Scientist: The target is a winged helix-turn-helix domain-containing protein from Actinomycetes, possibly just one domain of it: ATEDVPDEIRSGDLAIDEATYTARLRGRVLDLTFKEFELLKYLAQHPGRVFTRAQLLQEVWGYDYFGGTRTVDVHVRRLRARLGTEYESLIGTVRNVGYRFVPDREETANV

The starting binder is a nanobody, numbered sequentially rather than by an antibody scheme: EVQLVESGGGVVQPGGSLRLSCVASRISSSGLMMAWYRQTPGNQRDWLATIIGETITNYADSVKGRFTVSRDNAKNTVYLQMNSLRPEDTALYYCRDKMNDYWGQGTLVTVSS

Predicted complex (target, then binder):
């Protein structure tokens, strides 16, 4: 296997290449906008961690973004659509809290 | 006022080539991630290719090896070189700024004998 550099994140069938701004699902390139890519990357970098909408807005859109936290909800919906029915669960909702990345296998012992 | 303007569409025979251009009408620092799509009547726009910066490119499987996206930052222009064209490539072709989610008006490509 090649080096496991910080520019590439793998979680089951999902591969994220930071250097090329590319996400692939079973080798298929996902058509993501810049912010959709950045949101997916950020969540996948912290598998299992729950983030509030405000935290995601700050981390992905930045401190000087003036939009509301509903921007995060819109982007999560778009990401799920790009992932498709089989993989939309990779982005999990934690009711009344926010979102988290849920690895392909939802095995807590296999984090 | 500032618009993405596609050009270079036209009628071409199967097997032929065409180069599309996409020019922003004013300078934008947000043109980092640009893409090409195409659409036939009654269907969703299909993603074809993305270019990030000058050299990072991605392609849909349906056009890989036949289409090439490139850019000339001095001219604020993104290109789509289309080779080995087929009748199923007939469509309205759009460029898109994926940083700001902005679309051009489209240029028509017809591949017909």
């Amino acid at each position: 296997a090649t080096e496991d550099v910080p520019d590439e994140i793998r979680s089951g069938d999902l591969a994220i290449d930071e250097a090329t701004y590319t996400a692939r699902l079973r080798g298929r390139v996902l058509d993501l906008t810049f912010k959709e890519f950045e949101l997916l990357k950020y969540l996948a970098q912290h598998p299992g961690r729950v983030f509030t909408r405000a935290q995601l807005l700050q981390e992905v859109w930045g401190y000087d973004y003036f939009g509301g936290t509903r921007t995060v909800d819109v982007h999560v919906r778009r990401l799920r659509a790009r992932l498709g029915t089989e993989y939309e669960s990779l982005i999990g909702t934690v009711r009344n809290v926010g979102y988290r990345f849920v690895p392909d296998r939802e095995e807590t012992a296999n984090v | 006022e500032v618009q993405l303007v596609e050009s270079g569409g036209g009628v071409v025979q199967p097997g032929g080539s065409l180069r599309l251009s996409c020019v922003a009408s004013r300078i934008s620092s947000s043109g980092l991630m640009m893409a090409w799509y195409r659409q036939t009547p009654g269907n969703q726009r299909d993603w074809l290719a993305t270019i990030i910066g000058e050299t990072i490119t991605n392609y849909a499987d349906s056009v890989k090896g036949r289409f090439t996206v490139s850019r000339d930052n001095a001219k604020n222009t993104v290109y789509l070189q289309m080779n080995s064209l087929r009748p199923e490539d007939t469509a309205l072709y759009y460029c898109r700024d994926k940083m700001n989610d902005y679309w051009g008006q489209g240029t028509l490509v017809t591949v017909s004998s």

Where do they meet?

Colleague: On the target's stretch from Thr20 to Tyr21 and Thr22, its loop from Val29 to Thr33, and the helix residue Phe34. The nanobody's CDR2 faces the first stretch, its framework Tyr37 and Trp47 lie against the loop, and CDR1 and CDR3 reach Phe34. Every structure and outcome here comes from computer prediction, with nothing measured in a lab.

Scientist: What about p.Arg96Pro with p.Lys98Arg, in CDR3?

Colleague: Binder Arg96 grazes target Asp31 and Thr33. Binder Lys98 forms a salt bridge with target Asp31, rests against Thr33, and hydrogen-bonds to the backbone at Leu32 and Phe34. The pair gives a large predicted loss, with no reliable placement on the target. Proline may distort the loop's base, or arginine may fit poorly.

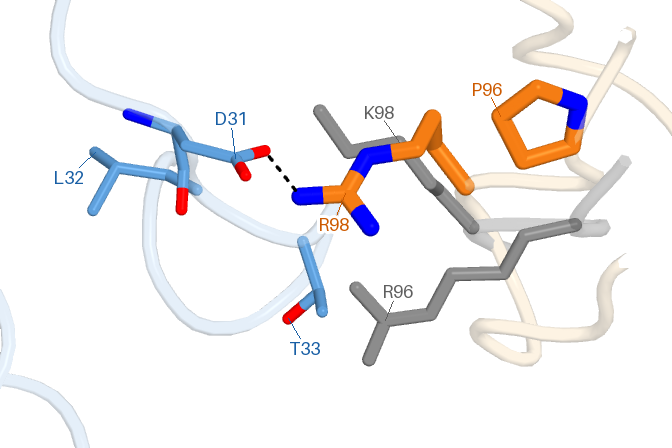
Replacements p.Arg96Pro and p.Lys98Arg by target Asp31, Leu32 and Thr33, with old side chains gray, new ones orange and target residues blue. In every panel, a dashed line is a polar contact in that particular model; only those that persist from model to model count as bonds in the text.

Scientist: And p.Arg96His alone, at that lightly touching position?

Colleague: Computed binding goes down. Histidine only brushes target Thr33. Arginine's charge may help near target Asp31, though such faint contacts explain little.

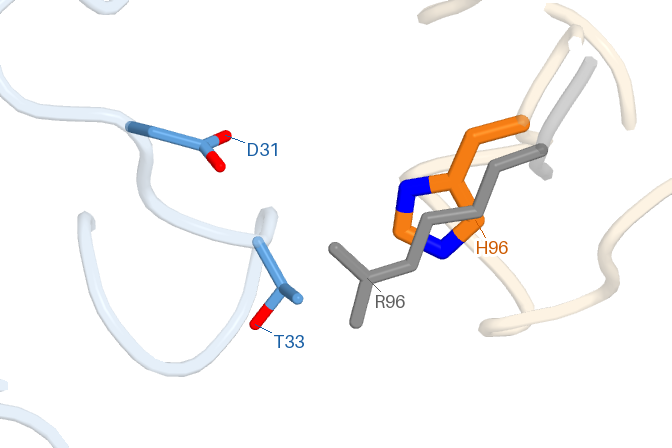
Replacement p.Arg96His by target Asp31 and Thr33.

Scientist: In CDR2, what do p.Ile52Val and p.Asn58Gln do together?

Colleague: Binder Ile52 sits against target Tyr21, while Asn58 hydrogen-bonds to target Thr22 and touches Val29. The mutant is predicted to strengthen binding and becomes the current lead. Valine keeps the Tyr21 contact. Glutamine keeps the Thr22 bond and reaches the target backbone at Thr20 and Tyr21, and binder Leu32 now meets target Phe34. The longer amide plausibly helps, but neither replacement is seen alone.

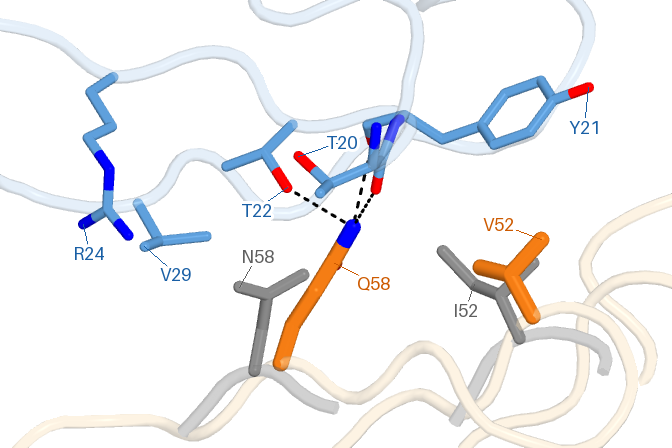
Replacements p.Ile52Val and p.Asn58Gln by target Thr20, Tyr21, Thr22, Arg24 and Val29.

Scientist: Then p.Gln58Met, in place of that hydrogen-bonding amide?

Colleague: It is predicted to weaken binding sharply. Methionine lies against target Thr22 but makes none of those bonds, which suggests that similar length cannot substitute for a polar tip.

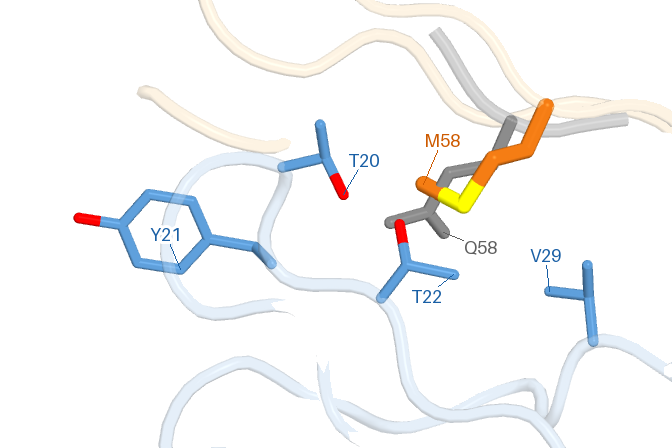
Replacement p.Gln58Met by target Thr20, Tyr21, Thr22 and Val29.

Scientist: How about p.Val52Ser, where valine leans on target Tyr21?

Colleague: That is a large predicted loss. Serine holds no steady contact, and binder Leu32 leaves target Phe34, although binder Gln58 gains packing on target Thr22. Serine is probably too small and polar to cover the tyrosine ring.

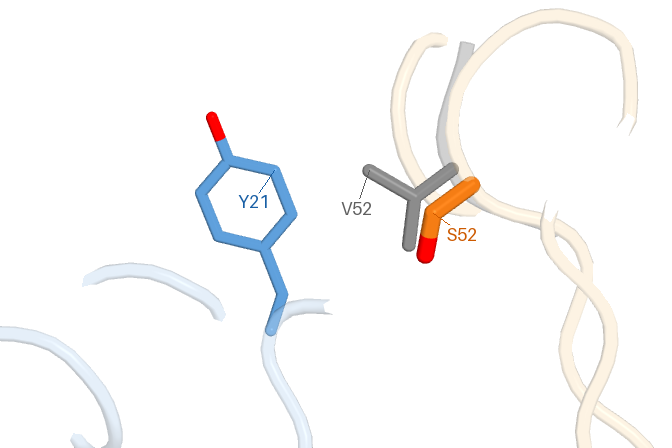
Replacement p.Val52Ser by target Tyr21.

Scientist: Binder Met33 and Met99 both touch target Phe34. What happens with p.Met33Ile and p.Met99Ala?

Colleague: Computed binding falls steeply, and the complex has no dependable arrangement. Flexible methionines may mold around the ring better than branched isoleucine or short alanine, but either replacement could be responsible.

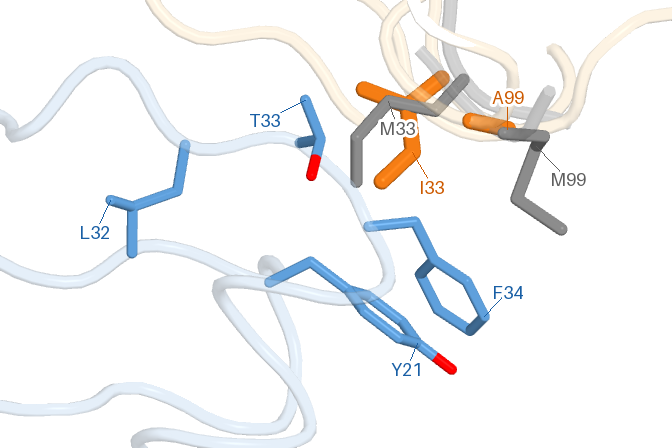
Replacements p.Met33Ile and p.Met99Ala by target Tyr21, Leu32, Thr33 and Phe34.

Scientist: What does p.Lys98Asp do, at the residue that pairs with target Asp31?

Colleague: It is predicted to be very damaging, leaving the binding position uncertain. A short acid cannot form that salt bridge and probably repels Asp31.

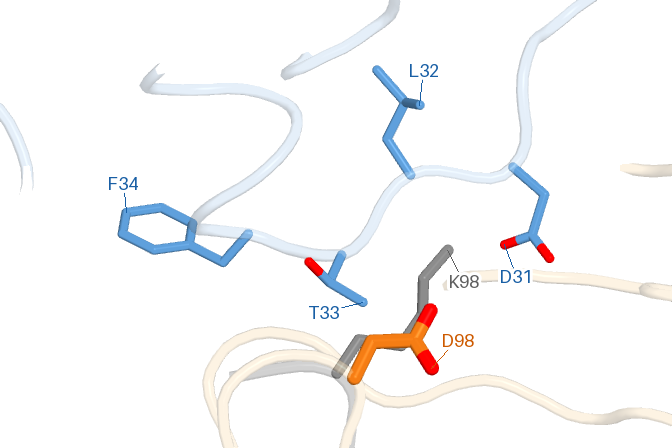
Replacement p.Lys98Asp, laid onto the current lead's pose, by target Asp31, Leu32, Thr33 and Phe34.

Scientist: Suppose p.Gln58Arg comes with p.Lys98Arg?

Colleague: These replace the amide bonded to target Thr20, Tyr21 and Thr22, and the lysine holding the target's loop. The predicted loss is large, and no trustworthy pose emerges. Arginine preserves the charge at binder position 98, but its broad tip may fit badly at either site.

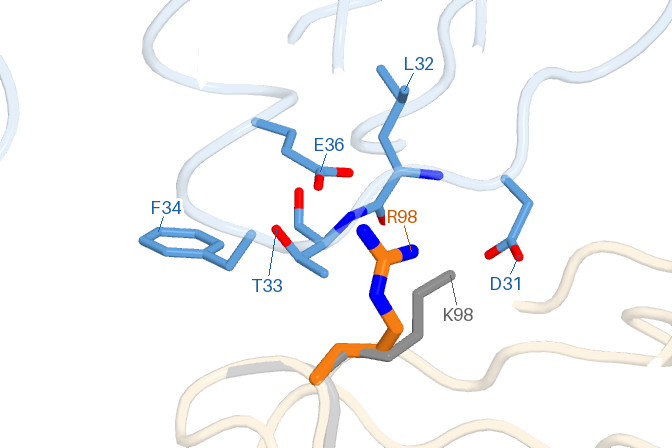
Replacement p.Lys98Arg, laid onto the current lead's pose, by target Asp31, Leu32, Thr33, Phe34 and Glu36.

Scientist: And the aromatic pair p.Met33Phe and p.Gln58Tyr?

Colleague: The methionine rests on target Phe34, and the glutamine bonds to target Thr20, Tyr21 and Thr22. Computed binding drops a long way. The new phenylalanine touches target Thr33 and Phe34, but binder Leu32 loses Phe34. Tyrosine keeps the bond to target Tyr21 and lies on Thr22 and Val29, giving up the bonds to Thr20 and Thr22. Lost bonds or crowding could each be the cause.

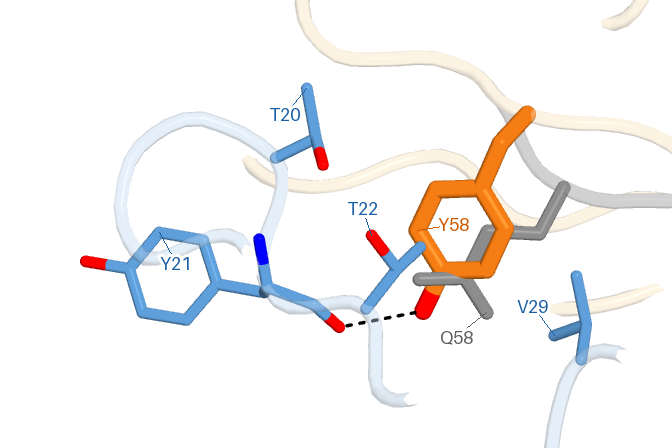
Replacement p.Gln58Tyr by target Thr20, Tyr21, Thr22 and Val29.

Scientist: What of p.Lys98Arg with p.Met99Lys, the residues facing target Asp31 and Phe34 respectively?

Colleague: Together they are predicted to weaken binding greatly, with no credible docking. A charge beside Phe34 may be unwelcome. Arginine at binder position 98 is also suspect, although it has appeared only alongside other replacements.

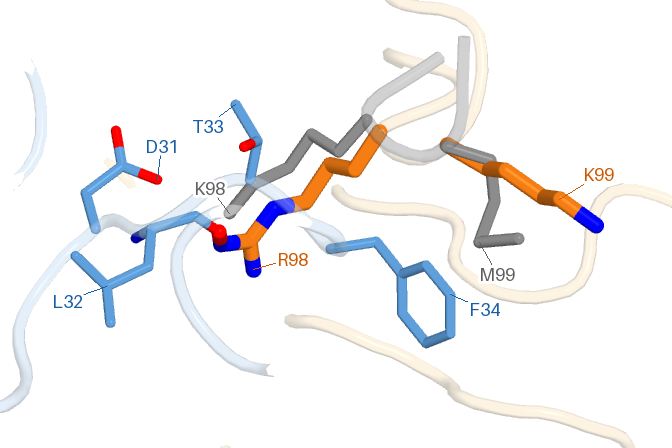
Replacements p.Lys98Arg and p.Met99Lys by target Asp31, Leu32, Thr33 and Phe34.

Scientist: How does p.Lys98Leu fare, with an uncharged side chain at the salt bridge?

Colleague: It brings a large predicted loss. Leucine retains the packing on target Thr33 and the backbone bond with Phe34, but the salt bridge and the bond to target Leu32 vanish. Binder Leu32 also loses target Phe34, and binder Gln58 its bond to target Tyr21. Lysine's charged tip seems to anchor the wider interface.

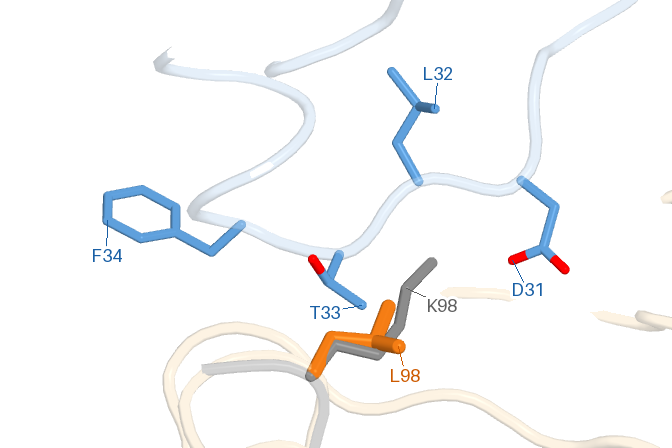
Replacement p.Lys98Leu by target Asp31, Leu32, Thr33 and Phe34.

Scientist: Binder Asp101, in CDR3, just skims target Arg78. What about p.Asp101Tyr?

Colleague: Computed binding goes down. Tyrosine lies against target Thr33 and Arg78 and hydrogen-bonds to Glu36 and Arg78, so the contacts do not explain the result. Losing a negative charge near Arg78 might matter.

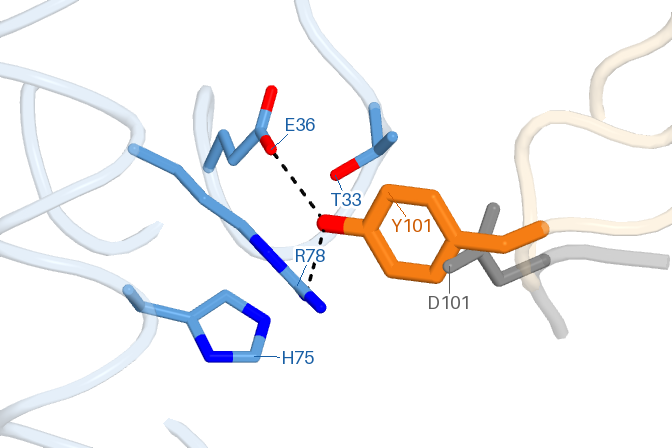
Replacement p.Asp101Tyr by target Thr33, Glu36, His75 and Arg78.

Scientist: In CDR1, what about p.Leu32Phe, where the binder's leucine touches target Phe34?

Colleague: This is a predicted gain, and the mutant becomes the current lead. The new ring keeps target Phe34 and also reaches Tyr21. Its larger nonpolar surface likely bridges those aromatic side chains.

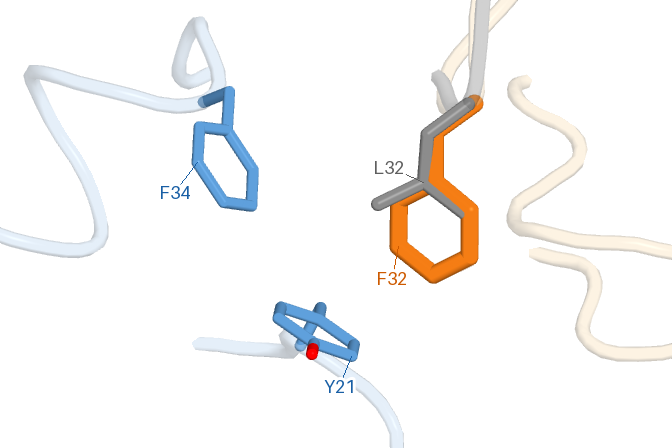
Replacement p.Leu32Phe by target Tyr21 and Phe34.

Scientist: And p.Met33Trp with p.Lys98Ile?

Colleague: Binder Met33 now touches target Thr33 as well as Phe34, and Lys98 still pairs with target Asp31. The combination is predicted to be severely damaging, and its pose is unresolved. Losing the lysine could suffice, judging by the leucine mutant, so tryptophan's own effect is unknown.

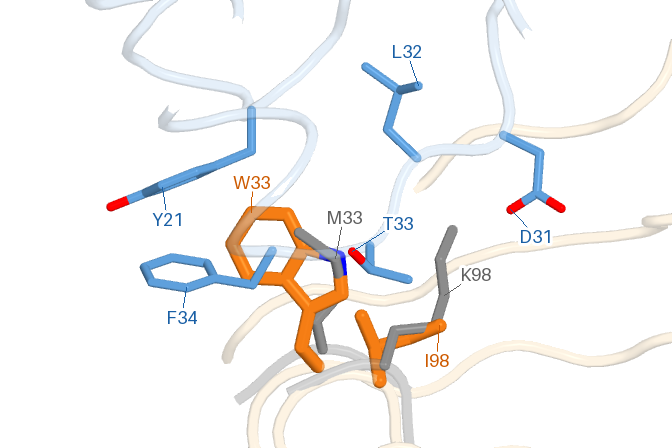
Replacements p.Met33Trp and p.Lys98Ile, laid onto the current lead's pose, by target Tyr21, Asp31, Leu32, Thr33 and Phe34.

Scientist: What does p.Val52Arg do at the contact with target Tyr21?

Colleague: Computed binding plunges, with no convincing placement. Taken with serine, this suggests that the spot suits a compact hydrophobic side chain.

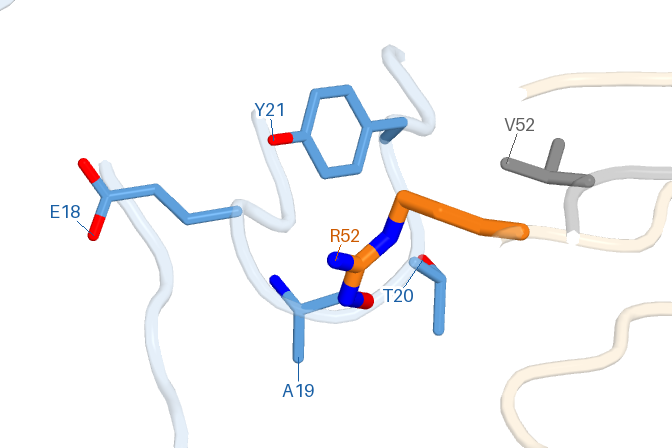
Replacement p.Val52Arg by target Glu18, Ala19, Thr20 and Tyr21.

Scientist: And p.Tyr59Phe, where the CDR2 tyrosine only grazes target Val29?

Colleague: It is predicted to be tolerated, with about the same computed binding, and the current lead stays. Phenylalanine has no lasting target contact, so the hydroxyl probably contributes little.

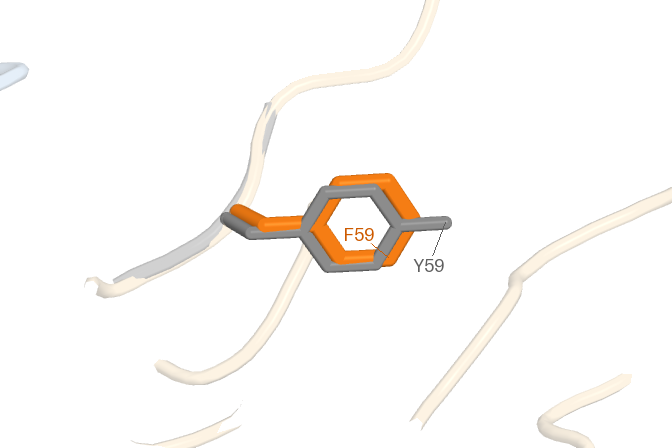
Replacement p.Tyr59Phe, with no target residue close enough to be drawn.

Scientist: Which design comes out best overall?

Colleague: The one carrying p.Leu32Phe, p.Ile52Val and p.Asn58Gln, a large predicted gain over the start with a confidently modelled interface: EVQLVESGGGVVQPGGSLRLSCVASRISSSGFMMAWYRQTPGNQRDWLATIVGETITQYADSVKGRFTVSRDNAKNTVYLQMNSLRPEDTALYYCRDKMNDYWGQGTLVTVSS

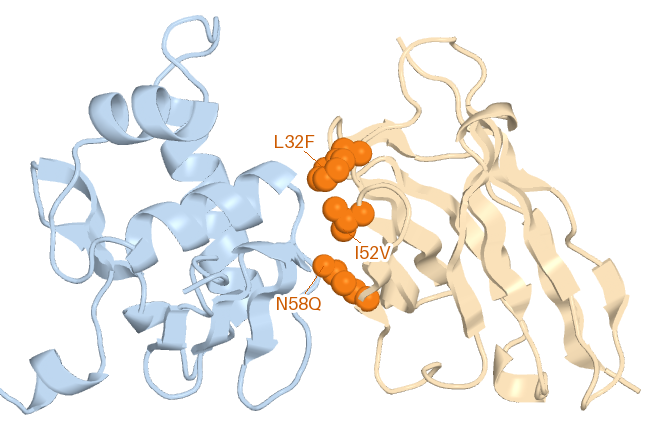
The final complex, with the target pale blue, the binder pale orange and side chains that differ from the start as orange spheres.

Scientist: So what does this target want from a binder?

Colleague: The predictions favor lysine at binder position 98, pairing with target Asp31 and bonding to the loop's backbone, and glutamine at 58, bonding along target Thr20 to Thr22. Around target Tyr21 and Phe34 they favor a nonpolar cover: phenylalanine at binder position 32, a compact residue such as valine at 52, and the methionines at 33 and 99, though those are only replaced in combinations. Binder Tyr37, Trp47 and Ile56 also make contact but are never varied.

They disfavor removing or reversing the charge at binder position 98, losing the amide at 58, and putting serine or arginine at 52. At the edge they prefer binder Arg96 to histidine, despite its nearness to the like-charged target Arg82, and binder Asp101 to tyrosine, so extra contacts alone do not ensure a predicted gain.